The target is an ER-bound oxygenase mpaB/mpaB'/Rubber oxygenase catalytic domain-containing protein from Erythrobacteraceae.

Target sequence: MRKAADRATDALVDTIAIEMCPAASVADRAVVCHYVRETVEVMPDYLRVGFRWLAVLFDWWSVPLRGTRFHRLDHPGRQAQVAAWRESRVGFRRSMIAFYTTFTAFGLYSQVQDDGDVETDKVAA

Starting minibinder: DKETEKAYNLIMRKLEKLKRKYIEKMKNPIIKEEAEKSYKLTKEILEKERGNPGLILLIAEMIKKQQ

All structures and binding outcomes here were predicted by computer, not measured.

Applied to the starting binder, E34Q in helix 2 was predicted to favor binding. Both side chains lay against target C21 and P22 and hydrogen-bonded to the A23 backbone, so this loop may prefer a neutral amide to a charge. The variant became the reference, meaning the best design so far, on which further swaps were made.

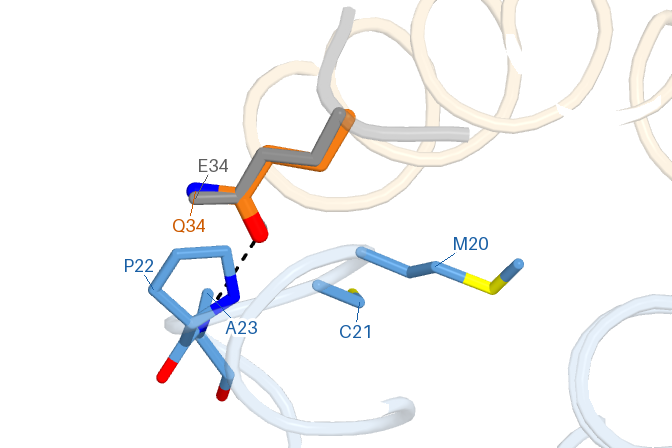
E34Q beside target C21, P22 and A23, with the old side chain gray, the new one orange and target residues blue. These views use one predicted model apiece and draw its polar contacts as dashes; only those that persist from model to model count as bonds in the text.

Predicted affinity following I23V, Q34E and M62Y decreased. V23 in helix 1 still touched target Y109, while Y62 in helix 3 lost methionine's contacts with target F99 and F103. The variant also undid the earlier gain at 34, so tyrosine could not be singled out.

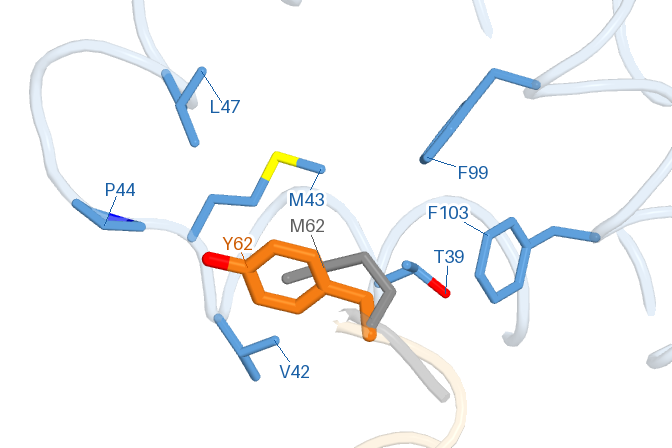
M62Y among target T39, V42, M43, F99 and F103.

As far as modelled binding went, S38A in helix 2 was detrimental. Alanine still met target M20 but lost serine's hydrogen bonding to Y109, suggesting that the hydroxyl was useful.

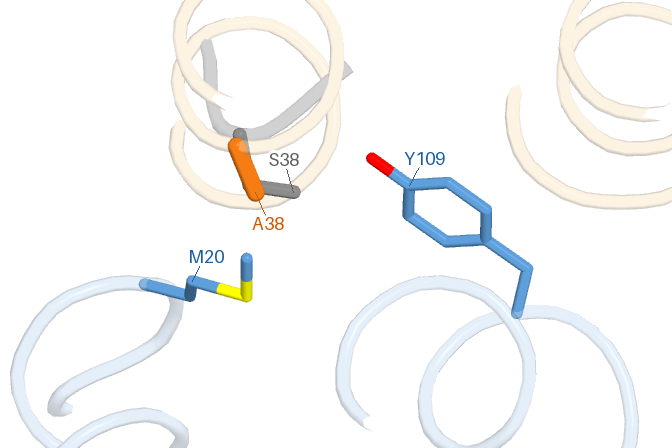
S38A with target M20 and Y109.

The Q34F variant's affinity was estimated to be lower than the reference's. The ring touched only target P22, giving up C21 and the hydrogen bond to A23, which phenylalanine's side chain cannot form.

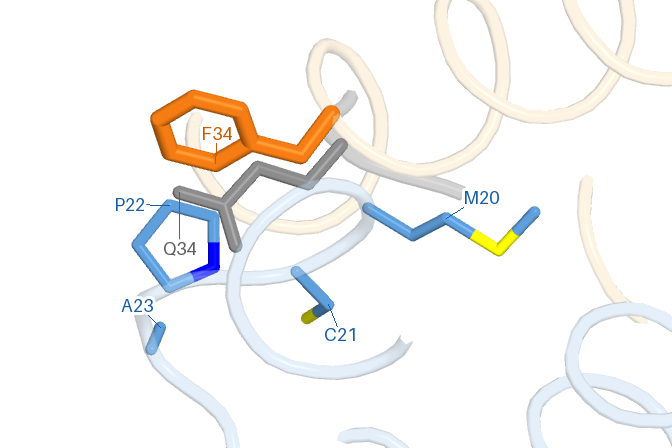
Q34F by the target stretch from M20 to A23.

On the reference, T42V in helix 2 favored binding in the prediction. Threonine had rested on target A105, whereas valine only grazed M20, T101, T102, A105 and Y109. The contacts did not explain the gain, though replacing a hydroxyl with a methyl may suit these largely nonpolar surroundings. The swap was carried forward.

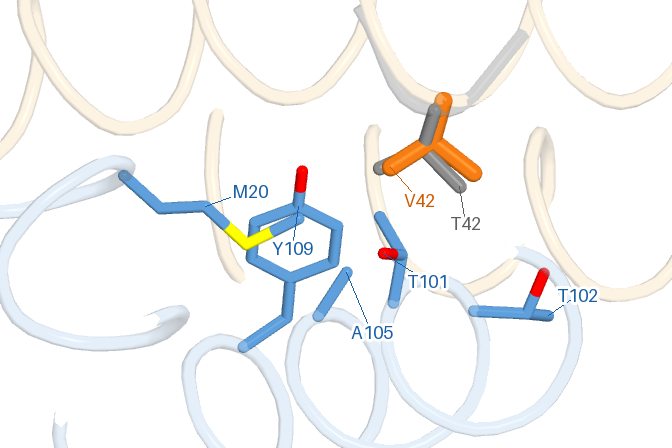
T42V amid target M20, T101, T102, A105 and Y109.

With S38T, I45V and K65R together, computed affinity fell. In helix 2, T38 hydrogen-bonded to the target's M20 backbone instead of Y109, and the shorter V45 kept target A98 but lost T101. R65 in helix 3 added a hydrogen bond to the backbone of target V42. The new bonds did not rescue the combination, and no single swap could be blamed.

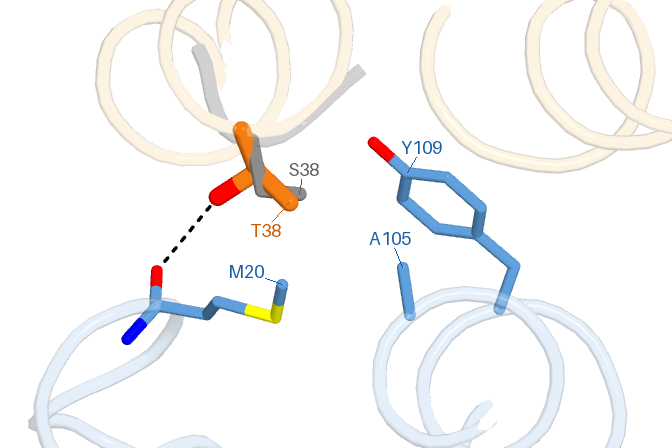
S38T near target M20, A105 and Y109.

For predicted binding, K27M in the loop after helix 1 was neutral. Lysine had made a backbone hydrogen bond to target D114, which methionine merely brushed, so that bond seemed dispensable. The reference stayed unchanged.

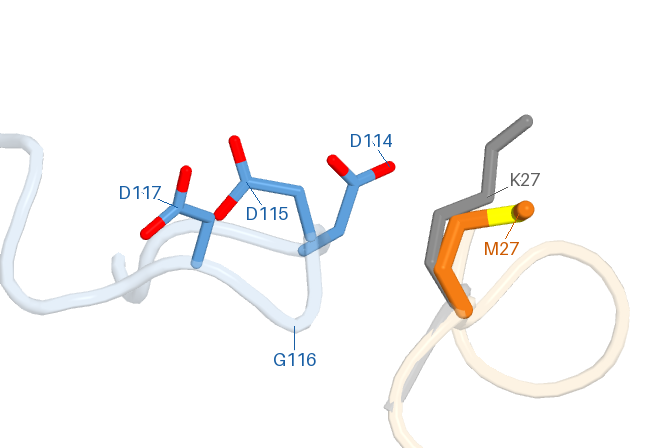
K27M alongside target D114 through D117.

The Q34N variant was estimated to bind more weakly than the reference. Asparagine kept the amide but, being one carbon shorter, lost the bond to target A23 and only skimmed M20, C21 and P22. Reach apparently mattered as well as polarity.

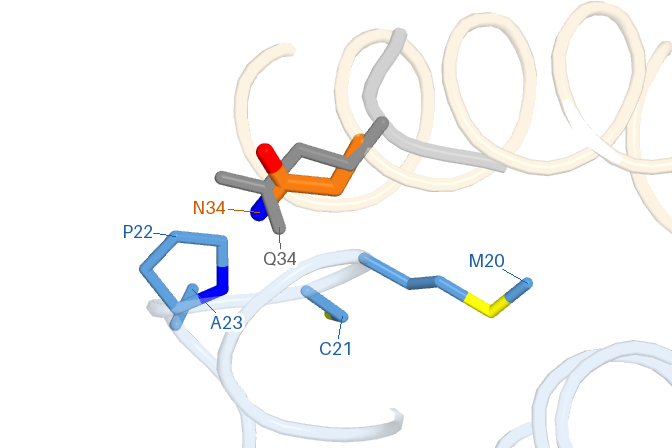
Q34N facing target M20, C21, P22 and A23.

Applied to the reference, E49Q in helix 2 made little difference to modelled binding. A salt bridge with target R94 gave way to packing on A98. Either the bridge contributed little or the packing compensated, and the swap was not kept.

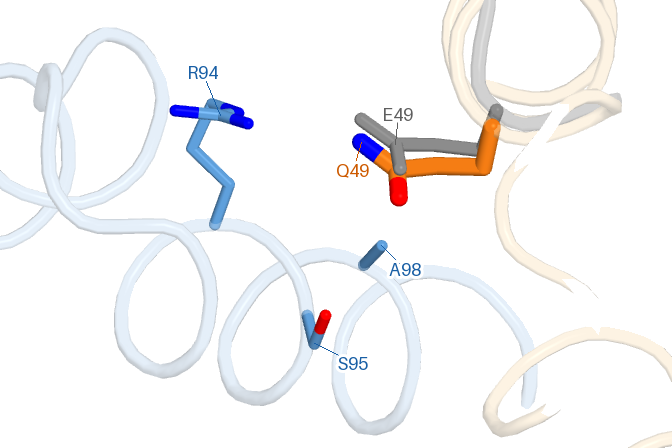
E49Q with target R94, S95 and A98.

Expected affinity dropped after I23V, N28K and N52T. V23 no longer held target Y109, and the two loop swaps removed hydrogen bonds, from position 28 to target D114 and from 52 to target S95. Binder K27 and S38 also lost theirs, so the cost may have been spread across several sites.

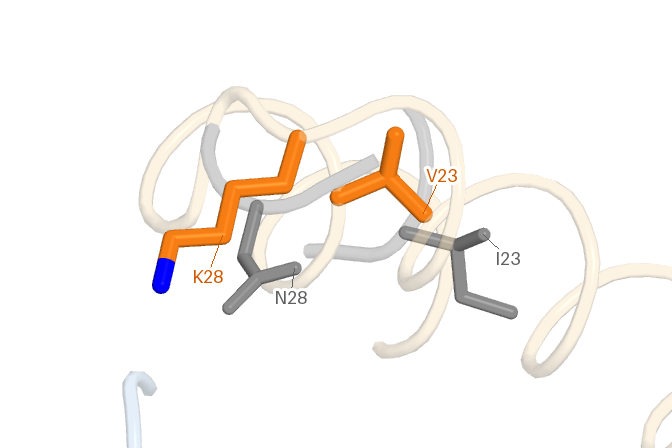
N28K and I23V, with the old binder laid onto the new pose and no target residue close enough to draw.

Taken together, K27Y, N28H and M62V were neutral for computed binding. Both loop positions lost their backbone bonds to target D114, while V62 kept all of methionine's partners except target F99. This again suggested that the D114 bonds were optional, although new contacts from binder S38 and V42 may have offset losses. None of the swaps was retained.

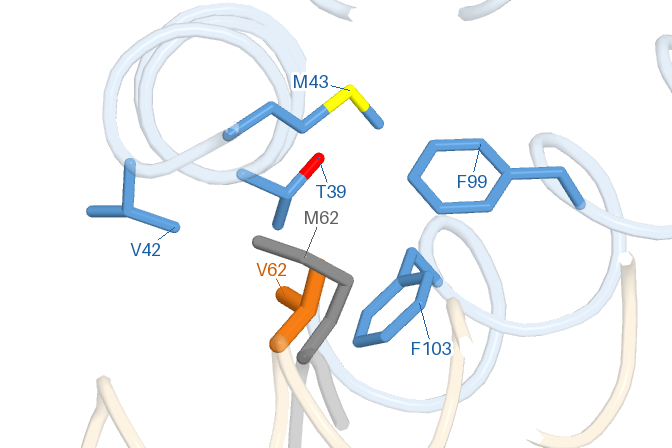
M62V against target T39, V42, M43, F99 and F103.

S38A, now on the reference carrying T42V, gave a lower estimated affinity. Position 38 again kept target M20 and lost its hydrogen bond to Y109. The backbone of binder A35 picked up a bond to Y109, but that was apparently no substitute.

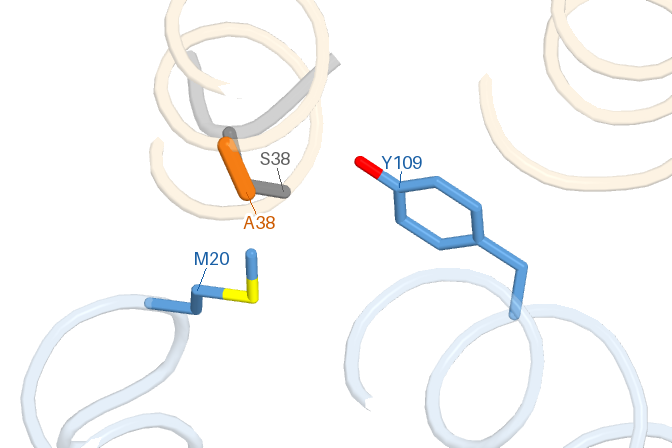
S38A shown with target M20 and Y109.

Combining Q34V, L55Y and Q66K was predicted to disfavor binding strongly. In the reference, Q34 bonded to target A23, while in helix 3, L55 sat on target S95 and F99, and Q66 hydrogen-bonded to target Y35 and T39. The variant could not be placed reliably on the target, so its contacts were unknown. Disturbing three sites at once may have been too much.

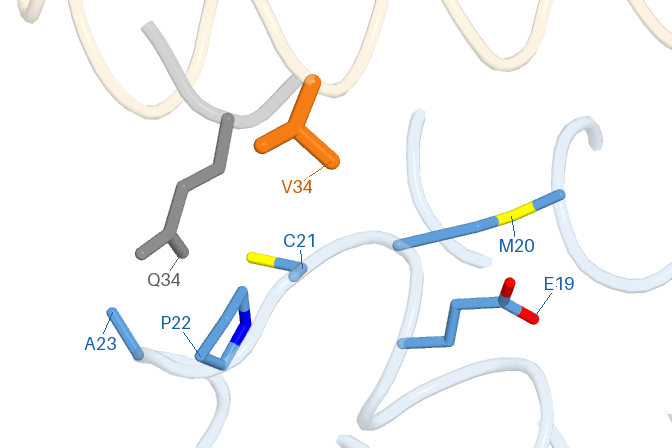
Q34V with target residues E19 through A23.

Modelled affinity following M62Q was maintained. Glutamine kept contact with target T39, M43, F99 and F103, lost target V42 and added a hydrogen bond to the T39 backbone. This mostly hydrophobic patch seemed to tolerate a flexible polar side chain, but the reference kept methionine.

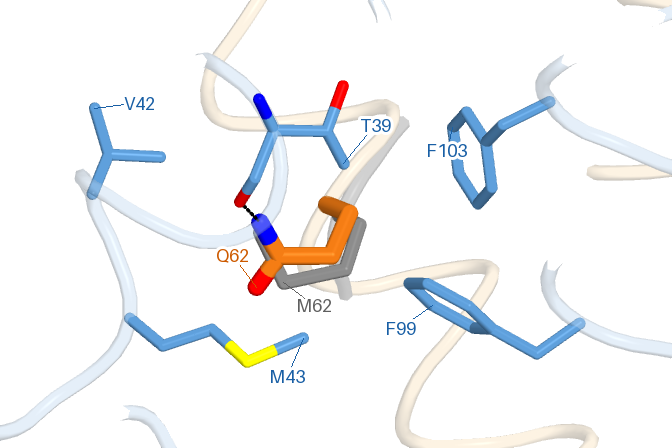
M62Q among target T39, V42, M43, F99 and F103.

As for K65E, it was neutral in the binding prediction and was not adopted. Lysine had only lightly touched target V42 and P44, and glutamate grazed V42 alone. So little contact probably explained why reversing the charge hardly mattered.

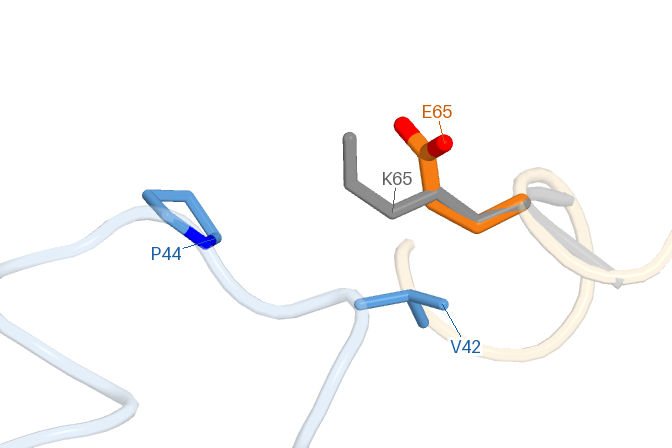
K65E near target V42 and P44.

The Q34Y variant's estimated affinity fell below the reference's. Tyrosine packed against target C21 and P22 but, despite its hydroxyl, made no hydrogen bond to A23. As with phenylalanine, a ring seemed a poor replacement for the amide.

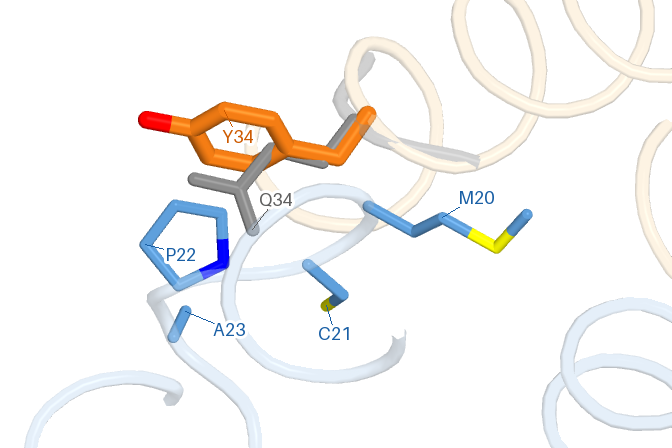
Q34Y beside target C21, P22 and A23.

Made on the reference, E49K disfavored predicted binding. Lysine touched target A98 but replaced the salt bridge with a positive charge close to R94. Since glutamine had been tolerated, repulsion was a likelier cause than the missing bridge.

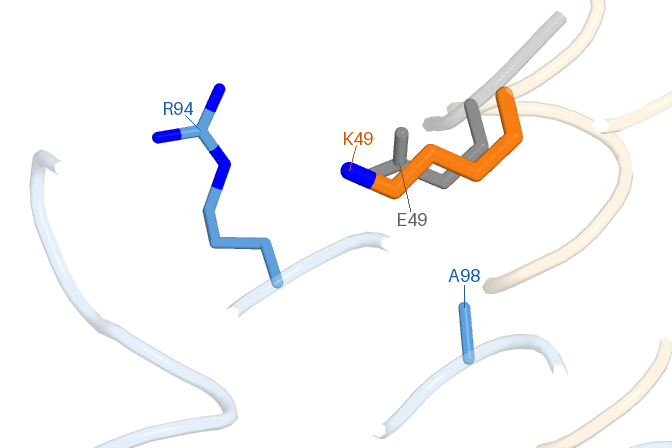
E49K next to target R94 and A98.

Following L15N, A35L and M62Q, computed affinity increased. In helix 1, L15 had only brushed target F106 and Y109, whereas N15 packed on the first and hydrogen-bonded to the second. In helix 2, L35 extended alanine's contact with target Y109 to C21 and L108. Q62 stayed on target T39, M43 and F103, and binder S38 switched its hydrogen bond from Y109 to the M20 backbone. Because M62Q alone had been neutral, the gain probably involved N15, L35 or both. All three swaps entered the reference.

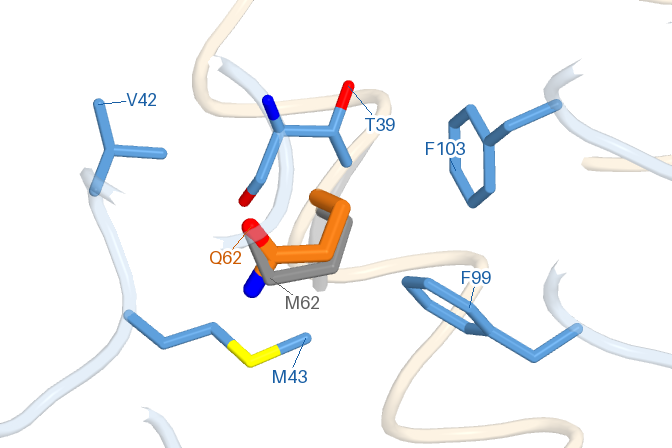
M62Q with target T39, V42, M43, F99 and F103.

For modelled binding, the combination of L18F, Q62F and I63T was detrimental. F18 in helix 1 added target S110 to its F106 and Y109 contacts, and F62 added target V42 and L47. Next door, T63 kept target F106 but lost F103. Weaker hydrophobic packing at 63 or crowding by the rings could have outweighed the extra contacts, but the effects were not separated.

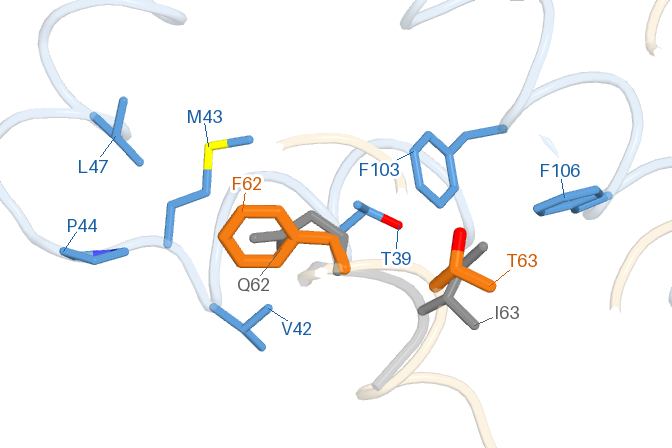
Q62F and I63T near target T39, M43, L47, F103 and F106.

The best design overall carried L15N, E34Q, A35L, T42V and M62Q. It was predicted to bind far better than the start, with a confidently modelled interface.

Final binder: DKETEKAYNLIMRKNEKLKRKYIEKMKNPIIKEQLEKSYKLVKEILEKERGNPGLILLIAEQIKKQQ

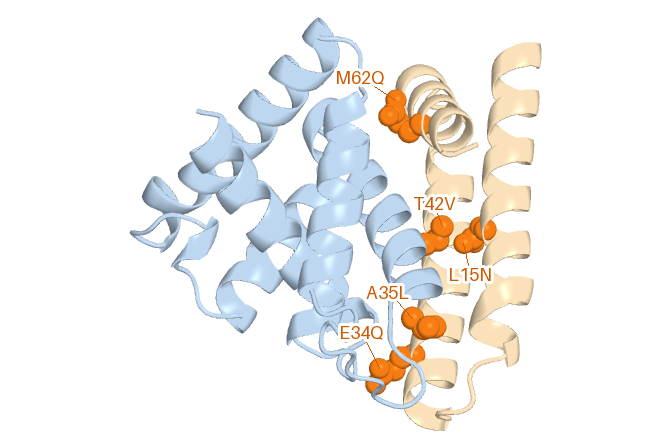
The final complex, with the target pale blue, the binder pale orange and side chains that differ from the start as orange spheres.

For this target, the predictions favor nonpolar coverage of the helix running from A98 to Y109, supported by a few well-placed hydrogen bonds. Binder L18, Y22 and I23 met target Y109, while L55, L58, I59 and I63 covered the patch formed by target F99, F103 and F106. Most of these were never changed alone, so their importance is inferred from the structure.

The clearest predicted preferences lie in binder helix 2. Position 34 favors glutamine, neutral and long enough to reach the target's A23 backbone, over glutamate, asparagine or an aromatic ring. Position 38 favors serine over alanine, probably for a hydroxyl that can bond to target Y109 or M20. Position 42 favors valine over threonine, and 49 accepts glutamate or glutamine, but lysine there, facing target R94, is best avoided.

Binder N15 and L35, both touching target Y109, are favored as part of a combination. Position 62 accepts methionine or glutamine, while aromatics there appeared only in variants predicted to bind less well. Binder positions 27 and 65 look the most forgiving.